# Tuning a minibinder against a Microbacterium FtsK domain-containing protein

The binder covered a mostly helical surface on an FtsK domain-containing protein from Microbacterium. A short strand and its adjoining loops crossed this patch, which mixed small hydrophobic side chains with polar and charged ones.

Target sequence: MATIQDLNKTLAAYGYAIIATPDADDAAKALTRAAESYLVRGDDVRVIDGASTGSFDGLVEQGAALATTAHAANRVIDQLTVELSHRRKRIGAQSWADMPKSTRPDRIVVFVDAYETITQSSIGRRLRLAEKAANIAGQGAAVGVFLVGFMRTVKPEQVSGGIAA

Starting binder, 86 residues: SRRERVIKHLRQGIEELEEALEKGDSESLEKAVGTAQIANSFAIVYLKSQGIEVPTFEGVDDDPEEMLEVARESLEIAKELLEKVE

Predicted starting complex, target first:
Amino acid sequence: MATIQDLNKTLAAYGYAIIATPDADDAAKALTRAAESYLVRGDDVRVIDGASTGSFDGLVEQGAALATTAHAANRVIDQLTVELSHRRKRIGAQSWADMPKSTRPDRIVVFVDAYETITQSSIGRRLRLAEKAANIAGQGAAVGVFLVGFMRTVKPEQVSGGIAA
Amino acid sequence: SRRERVIKHLRQGIEELEEALEKGDSESLEKAVGTAQIANSFAIVYLKSQGIEVPTFEGVDDDPEEMLEVARESLEIAKELLEKVE
């Protein structure tokens, strides 16, 4: 599985990351390890359990937010969309990465397990979850909001920001 | 405390659901359902960590035209969870 340094480098370069892992158990282990590294730093970690596996209860006990349904996942994404807008207004033209730690907002990292499953679900399609999540991935890093998606049907070389798990 | 945060989130979800059910519009219902389902997940994880048995709740998430039913079920679940947490 890729290291936390590889993830941090990818987030710095692309503003988001896609972790390609076809096995559900390997994905859950990789997500948990990565999320724990950000939780230890005090970051705001949000987890979308896109296949409703129940694998991430331990992260909630460590302080992560958890969404296990498409409606809950959509609410998380909508909340982040609002936060992105609020942060853009608050920090102006600055880049989050260049701000002093004393003044910049906390880093938010949203992990989406089984990204294809949740975004292509009946509800996810109706609510345009893939489009909204892509906006977070594309616009969020400038204001300290990072998306890490776990995909089961792609290889890392097939996507920008792809990492092998 | 973790218990107090769970109660606060459950109460927020309940309040939003009750307001959305009164208004009846799709946007309010969708927002309230999402908020409440997040809170319900927090409560379920908390109760399990305390050794309290939590029933398996059936979902109707495959039918988008059933939003009123999803909202009413989410509200019933939230109230049941709140009783168990308090």
């Amino acid at each position: 599985m890729a290291t936390i340094q590889d993830l941090n480098k990818t987030l710095a370069a692309y503003g988001y990351a896609i972790i390609a892992t076809p096995d559900a158990d390997d994905a859950a282990k990789a997500l948990t390890r990565a999320a724990e590294s950000y939780l230890v730093r005090g970051d705001d970690v949000r987890v979308i359990d896109g296949a409703s596996t129940g694998s991430f209860d331990g992260l909630v006990e460590q302080g992560a937010a958890l969404a296990t349904t498409a409606h809950a996942a959509n609410r998380v994404i909508d909340q982040l969309t609002v936060e992105l807008s609020h942060r853009r207004k608050r920090i102006g033209a600055q880049s989050w990465a260049d701000m002093p730690k004393s003044t910049r907002p906390d880093r938010i990292v949203v992990f989406v397990d089984a990204y294809e499953t949740i975004t292509q679900s009946s509800i996810g399609r109706r609510l345009r979850l893939a489009e909204k999540a892509a906006n977070i991935a594309g616009q969020g890093a400038a204001v300290g909001v990072f998306l890490v998606g776990f995909m089961r049907t792609v290889k890392p070389e097939q996507v920008s920001g792809g990492i092998a798990a | 405390s973790r218990r107090e945060r769970v109660i606060k989130h459950l109460r927020q979800g309940i309040e939003e659901l009750e307001e959305a059910l009164e208004k009846g519009d799709s946007e309010s219902l969708e927002k309230a359902v999402g908020t409440a389902q997040i809170a319900n997940s927090f409560a379920i994880v908390y109760l399990k960590s305390q050794g309290i048995e939590v029933p398996t709740f059936e979902g109707v998430d495959d039918d988008p035209e059933e939003m009123l039913e999803v909202a009413r079920e989410s509200l019933e679940i939230a109230k049941e969870l709140l009783e168990k947490v308090e």

All structures and outcomes here were computed, and none was measured. Each mutant was built on and compared with the reference, meaning the best design up to that point.

At the start, the binder's helix 2 supplied most of the contacts, running from the target's D57 and V60, past its T68 and T69, to its H71 and R75. Helices 1 and 3 touched the edges.

## Helix 2 and the loop that follows it

The first mutant combined G34→Q, I38→M and S49→R, and was far less likely to bind, by the model. Binder I38 had rested against the target's A72 and R75, G34 had grazed the same area, and S49 had only brushed the target's E61. The mutant could not be placed reliably. Longer side chains may have crowded the interface, but no single mutation could be blamed.

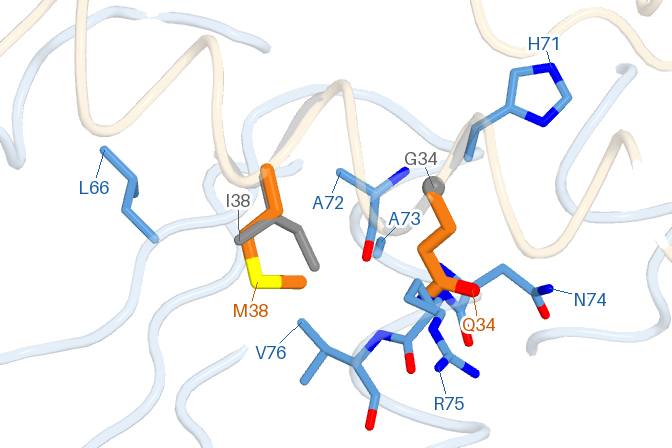
I38→M and G34→Q overlaid on the reference complex near target H71, A72 and R75, with old side chains gray, new ones orange and target residues blue. Dashes in these pictures mark polar contacts in a single prediction; only those that persist from model to model count as bonds in the text.

D62→Y, in the binder's loop, gave a large predicted loss. The aspartate had made only glancing contact with the target's S122, and the tyrosine mutant had no dependable binding geometry. So faint a starting contact did not explain the result.

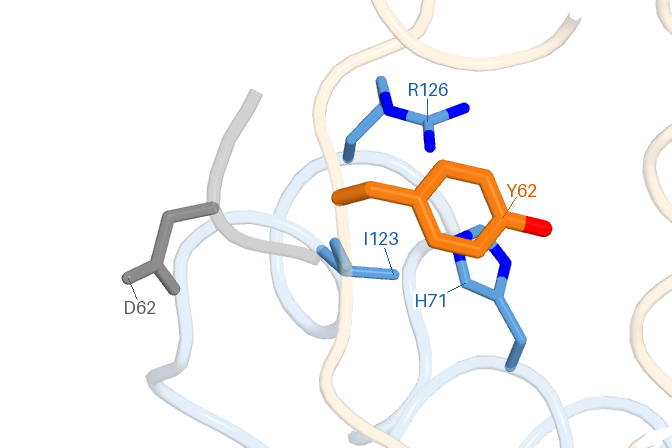
D62→Y overlaid on the reference complex beside target H71, I123 and R126.

V60→K, in the same binder loop, was predicted to be advantageous and became the reference. Neither side chain kept in contact with the target. Lysine might have suited this acidic loop, though the interface offered no explanation.

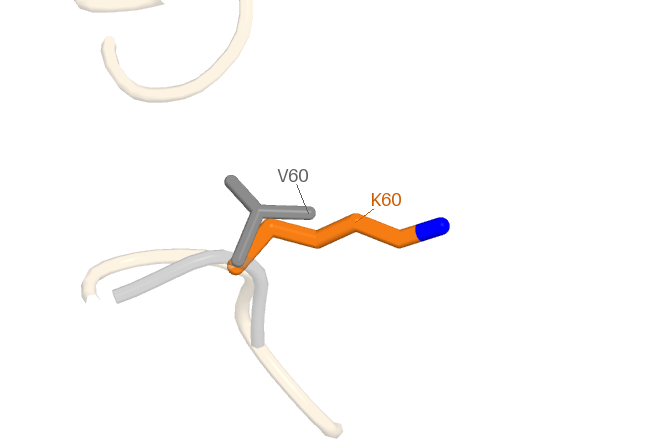
Binder V60→K, with no target residue near enough to show.

With S41→T, the binder was predicted to bind more tightly, and this mutation was kept too. Serine had hydrogen-bonded to the target's T68. Threonine preserved that bond and added packing against the target's L66, so its extra methyl group probably supplied a little hydrophobic contact without sacrificing the hydroxyl.

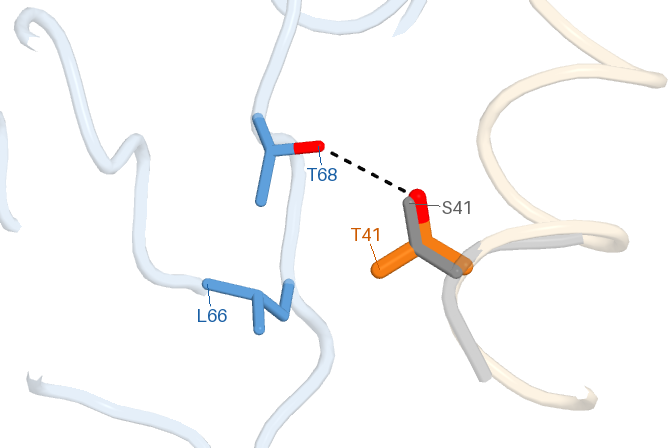
S41→T beside target L66 and T68.

V45→I and F57→Y together were predicted to stabilize the complex, and both were carried forward. Isoleucine lay against the target's D57 and V60, as valine had, while binder position 57 had no lasting target contact in either form.

The differences appeared elsewhere. Binder E30 gained a salt bridge to the target's R126, and binder D61 settled against the target's T69 and A70. Meanwhile, binder E30, V33 and T41 lost their packing on the target's L127, H71 and L66, respectively. This suggested a small shift in seating, which could not be assigned to either mutation.

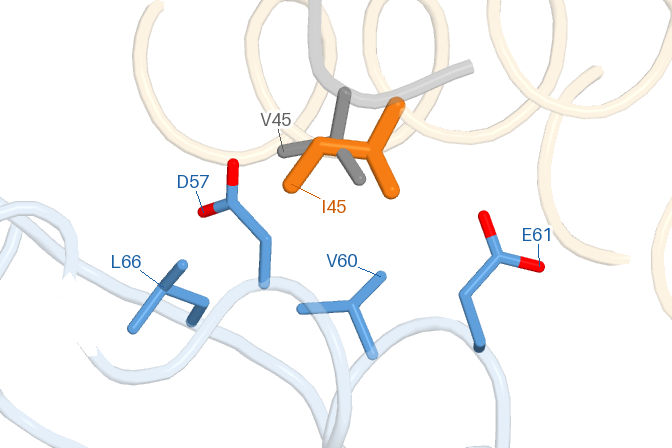
V45→I with target D57, V60, E61 and L66.

## The target's T69–H71 stretch and its flanks

The combination R2→Y, Q37→L and D61→I was predicted to be severely damaging. Binder R2 had formed a salt bridge with the target's E61, and Q37 had hydrogen-bonded to the target's T69. Binder D61 had hydrogen-bonded to the target's A70 and H71 backbone and to the H71 side chain. The model found no convincing arrangement for the mutant, plausibly because leucine and isoleucine side chains cannot form such bonds.

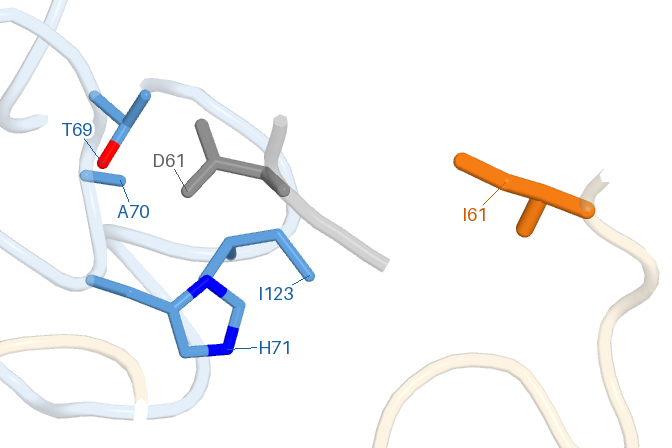
D61→I overlaid on the reference complex among target T69, A70, H71 and I123.

For G59→P alone, the prediction was much weaker binding. Proline pressed against the target's T69, which glycine had merely skimmed, and binder K31 lost its packing on the target's R75. Proline restricts the backbone and may have fitted poorly in this version of the loop, but the contacts did not account for so large a drop.

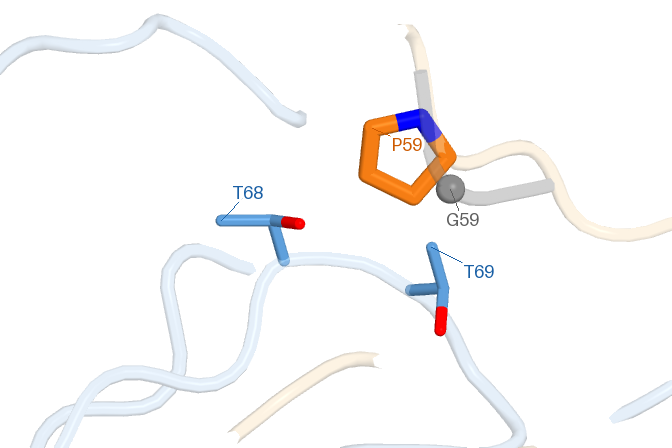
G59→P next to target T68 and T69.

Pairing K31→Y with D63→Y produced a large predicted loss. Binder K31 had lain against the target's R75 despite their shared positive charge, and D63 had been at the fringe of the target's I123 and R126. The mutant's placement was too uncertain to show whether either ring clashed.

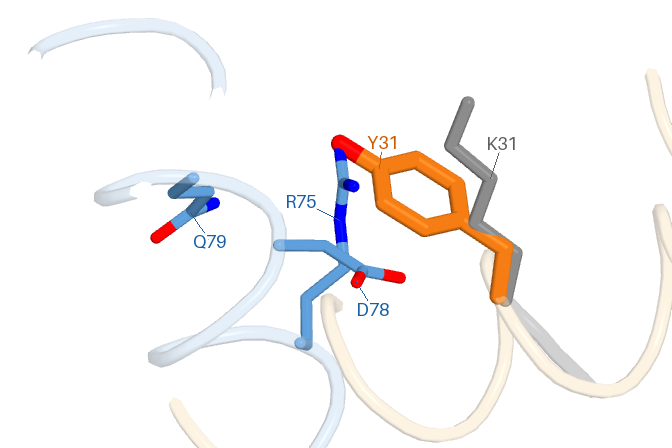
K31→Y overlaid on the reference complex near target R75, D78 and Q79.

R2→K, E30→H and D62→S made the binder much less likely to bind, by the model, and left no trustworthy complex to inspect. Binder R2 and E30 had formed salt bridges with the target's E61 and R126, respectively, and E30 had also hydrogen-bonded to the target's H71. Binder D62 had only brushed the target. Removing two acids near R126 may have cost electrostatic attraction, although the lysine's effect could not be separated out.

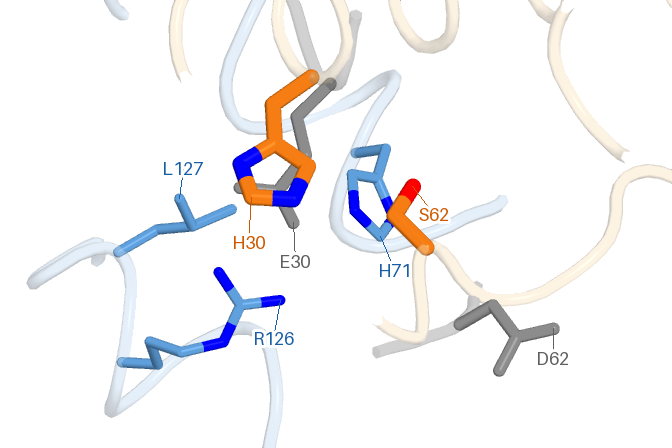
E30→H and D62→S overlaid on the reference complex beside target H71, R126 and L127.

## The target's V60 edge and the loop over its H71

R2→F, F42→A and G59→P were predicted to stabilize the complex greatly, and this mutant became the reference. Binder F2 gave up arginine's salt bridge but packed against both V60 and E61 of the target. Shrinking binder F42 to alanine nearly removed its own contact with that V60, and P59 again met the target's T69. Binder R5 gained a hydrogen bond to the target's V60 backbone, I38 reached the target's A67, and the D62 backbone bonded to the target's H71.

One reading is that removing one ring made room for another to cover the same hydrophobic spot. Neither mutation was tested alone, however, and the proline's earlier predicted loss showed how much the surrounding sequence could matter.

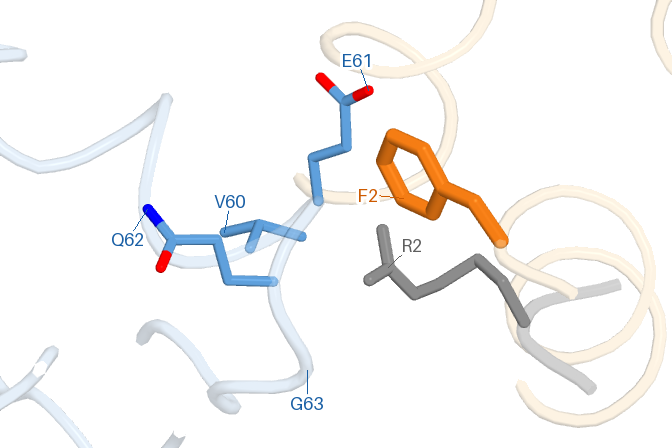
R2→F beside target V60, E61, Q62 and G63.

D61→G was predicted to destabilize the complex severely. The aspartate had packed against the target's T69, A70, H71 and I123 while hydrogen-bonding to A70 and H71. Glycine kept only a faint touch on H71, and binder D62 lost its backbone bond to that residue. New packing by binder V33 on the target's H71, and D62 on its I123, did not compensate. As a single mutation, this was good evidence that D61 anchored the loop.

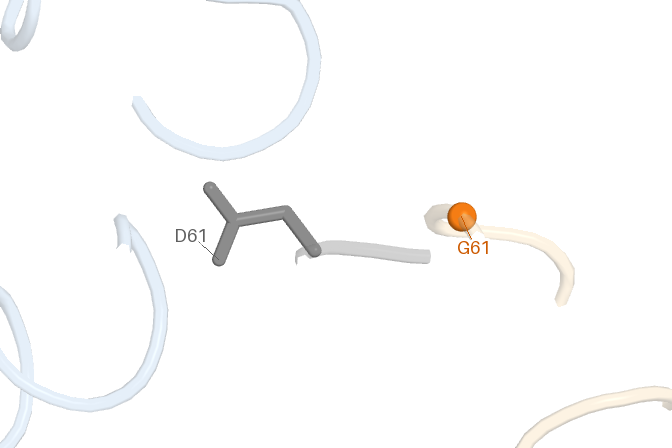
Binder D61→G, with the earlier binder overlaid on the mutant complex and no target residue near enough to show.

## Around the target's R75 and H71

T35→D with D62→Y yielded a predicted gain, and both entered the reference. Threonine had hydrogen-bonded to the target's R75. Aspartate packed against it, formed a salt bridge and also hydrogen-bonded to the target's Q79, a natural match for a basic, polar spot. Binder Y62 traded backbone hydrogen bonds with the target's H71 and R126 for packing on H71, while binder P64 lost its packing on R126.

D62→Y alone had been a large predicted loss in the starting design. Either the reshaped interface now accommodated it, or D35 outweighed its cost.

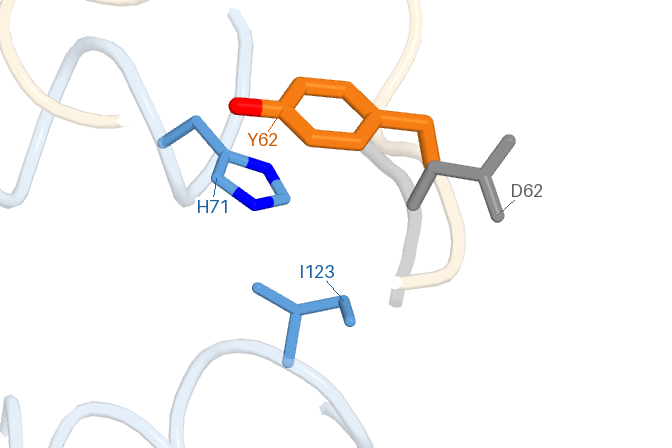
D62→Y beside target H71 and I123.

With K31→D and G34→W, the binder was predicted to bind more weakly. Binder D31 replaced a like-charge pairing with a salt bridge to the target's R75, and W34 lay against the target's H71 and R75, which glycine had only grazed. Yet binder E30, D35 and Q37 lost packing on the target's H71, R75 and T69, respectively. The bulky ring may have propped the helix away, so this pair did not settle whether an acid suited position 31.

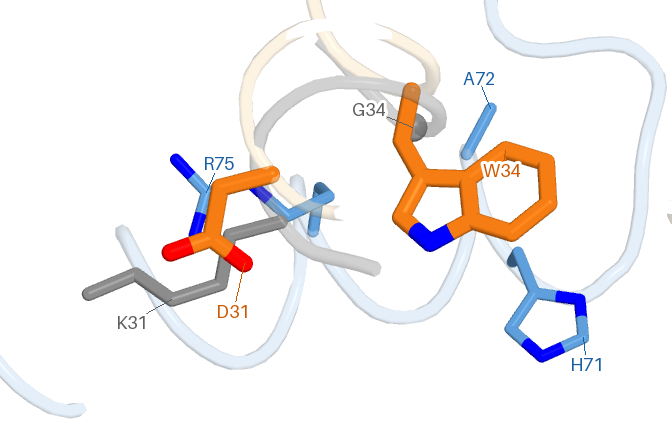
G34→W and K31→D with target H71, A72 and R75.

## Helix 3 and the contacts along helix 2 and the loop

E66→V and I77→V were predicted to be tolerated, with essentially no change, and the reference stayed as it was. Both positions lay in the binder's helix 3, without persistent target contacts before or after. Binder P64 regained packing on the target's R126, to no apparent benefit.

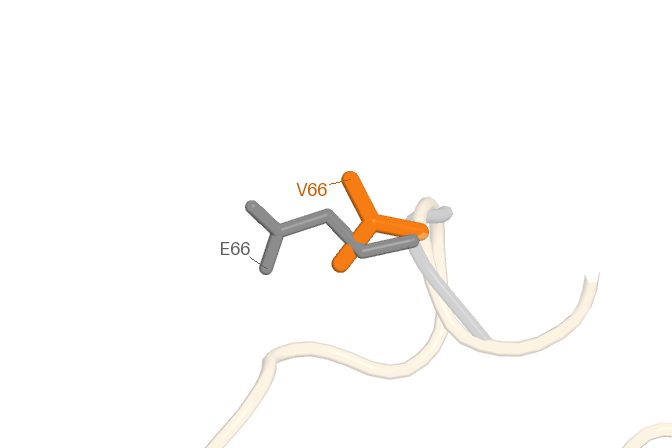
Binder E66→V, with no target residue near enough to show.

A large predicted loss followed I45→H with D61→Q. Histidine kept isoleucine's contact with the target's D57 but lost its V60. Glutamine retained packing on the target's T69 and A70 and the bond to the A70 backbone, but lost the aspartate's contacts with H71 and I123. Both sites were thinned out, so either could have been responsible.

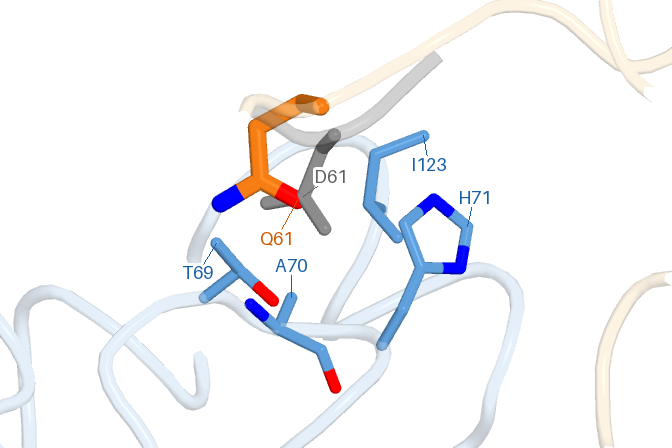
D61→Q with target T69, A70, H71 and I123.

K31→E, Q37→R and Y62→V together were predicted to be highly damaging. Binder K31 had packed on the target's R75, Q37 had hydrogen-bonded to its T69, and Y62 had rested on its H71. The mutant gave no credible bound structure. Arginine may have been too long for the T69 site, or valine too short to reach H71.

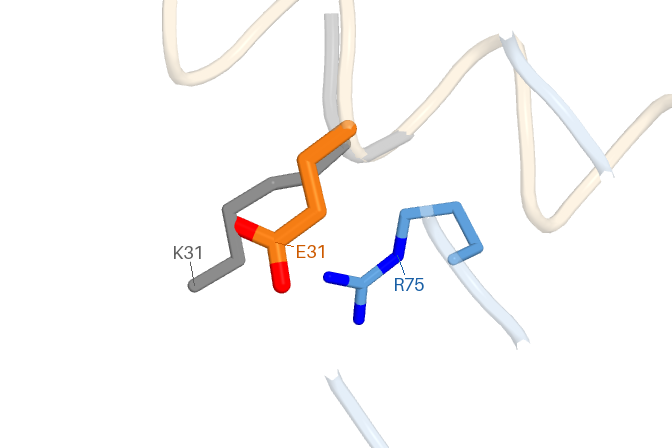
K31→E overlaid on the reference complex beside target R75.

## What this surface wants from a binder

The best design was the reference formed by adding T35→D and D62→Y, and it was far more likely to bind than the start, by the model. It also carried R2→F, S41→T, F42→A, V45→I, F57→Y, G59→P and V60→K, and its interface was predicted with confidence.

Final sequence: SFRERVIKHLRQGIEELEEALEKGDSESLEKAVGDAQIANTAAIIYLKSQGIEVPTYEPKDYDPEEMLEVARESLEIAKELLEKVE

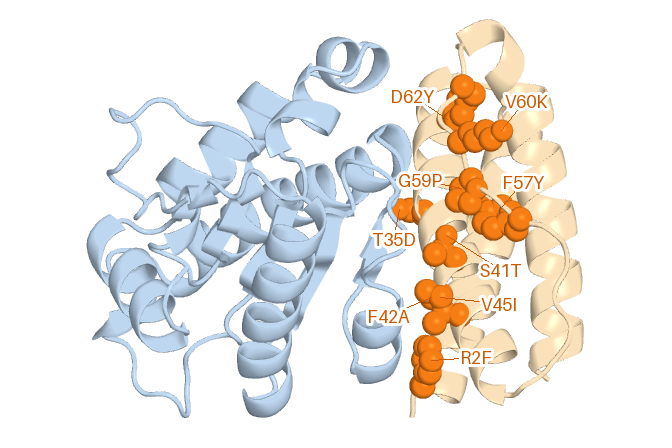
The final complex, with the target pale blue, the binder pale orange and side chains that differ from the start shown as orange spheres.

The predictions favored aspartate at binder position 61, hydrogen-bonding to the target's A70 and H71. They also favored threonine over serine at 41 and lysine over valine at 60, although neither held a steady target contact in the final complex.

Other preferences rested on combined mutations or retained contacts. On the binder, they pointed to acids at 30 and 35 facing the target's R126 and R75, glutamine at 37 for its T69, and isoleucine at 38 against its A67 and A72. The target's V60 was best covered by binder F2 and I45, with a small residue at 42 and a backbone hydrogen bond from R5.

The predictions argued against replacing binder D61 and, less directly, against adding bulk at 34 or disturbing E30 and Q37. Binder P59 and Y62 were favored only alongside other mutations, so neither should be assumed to transfer to another design alone.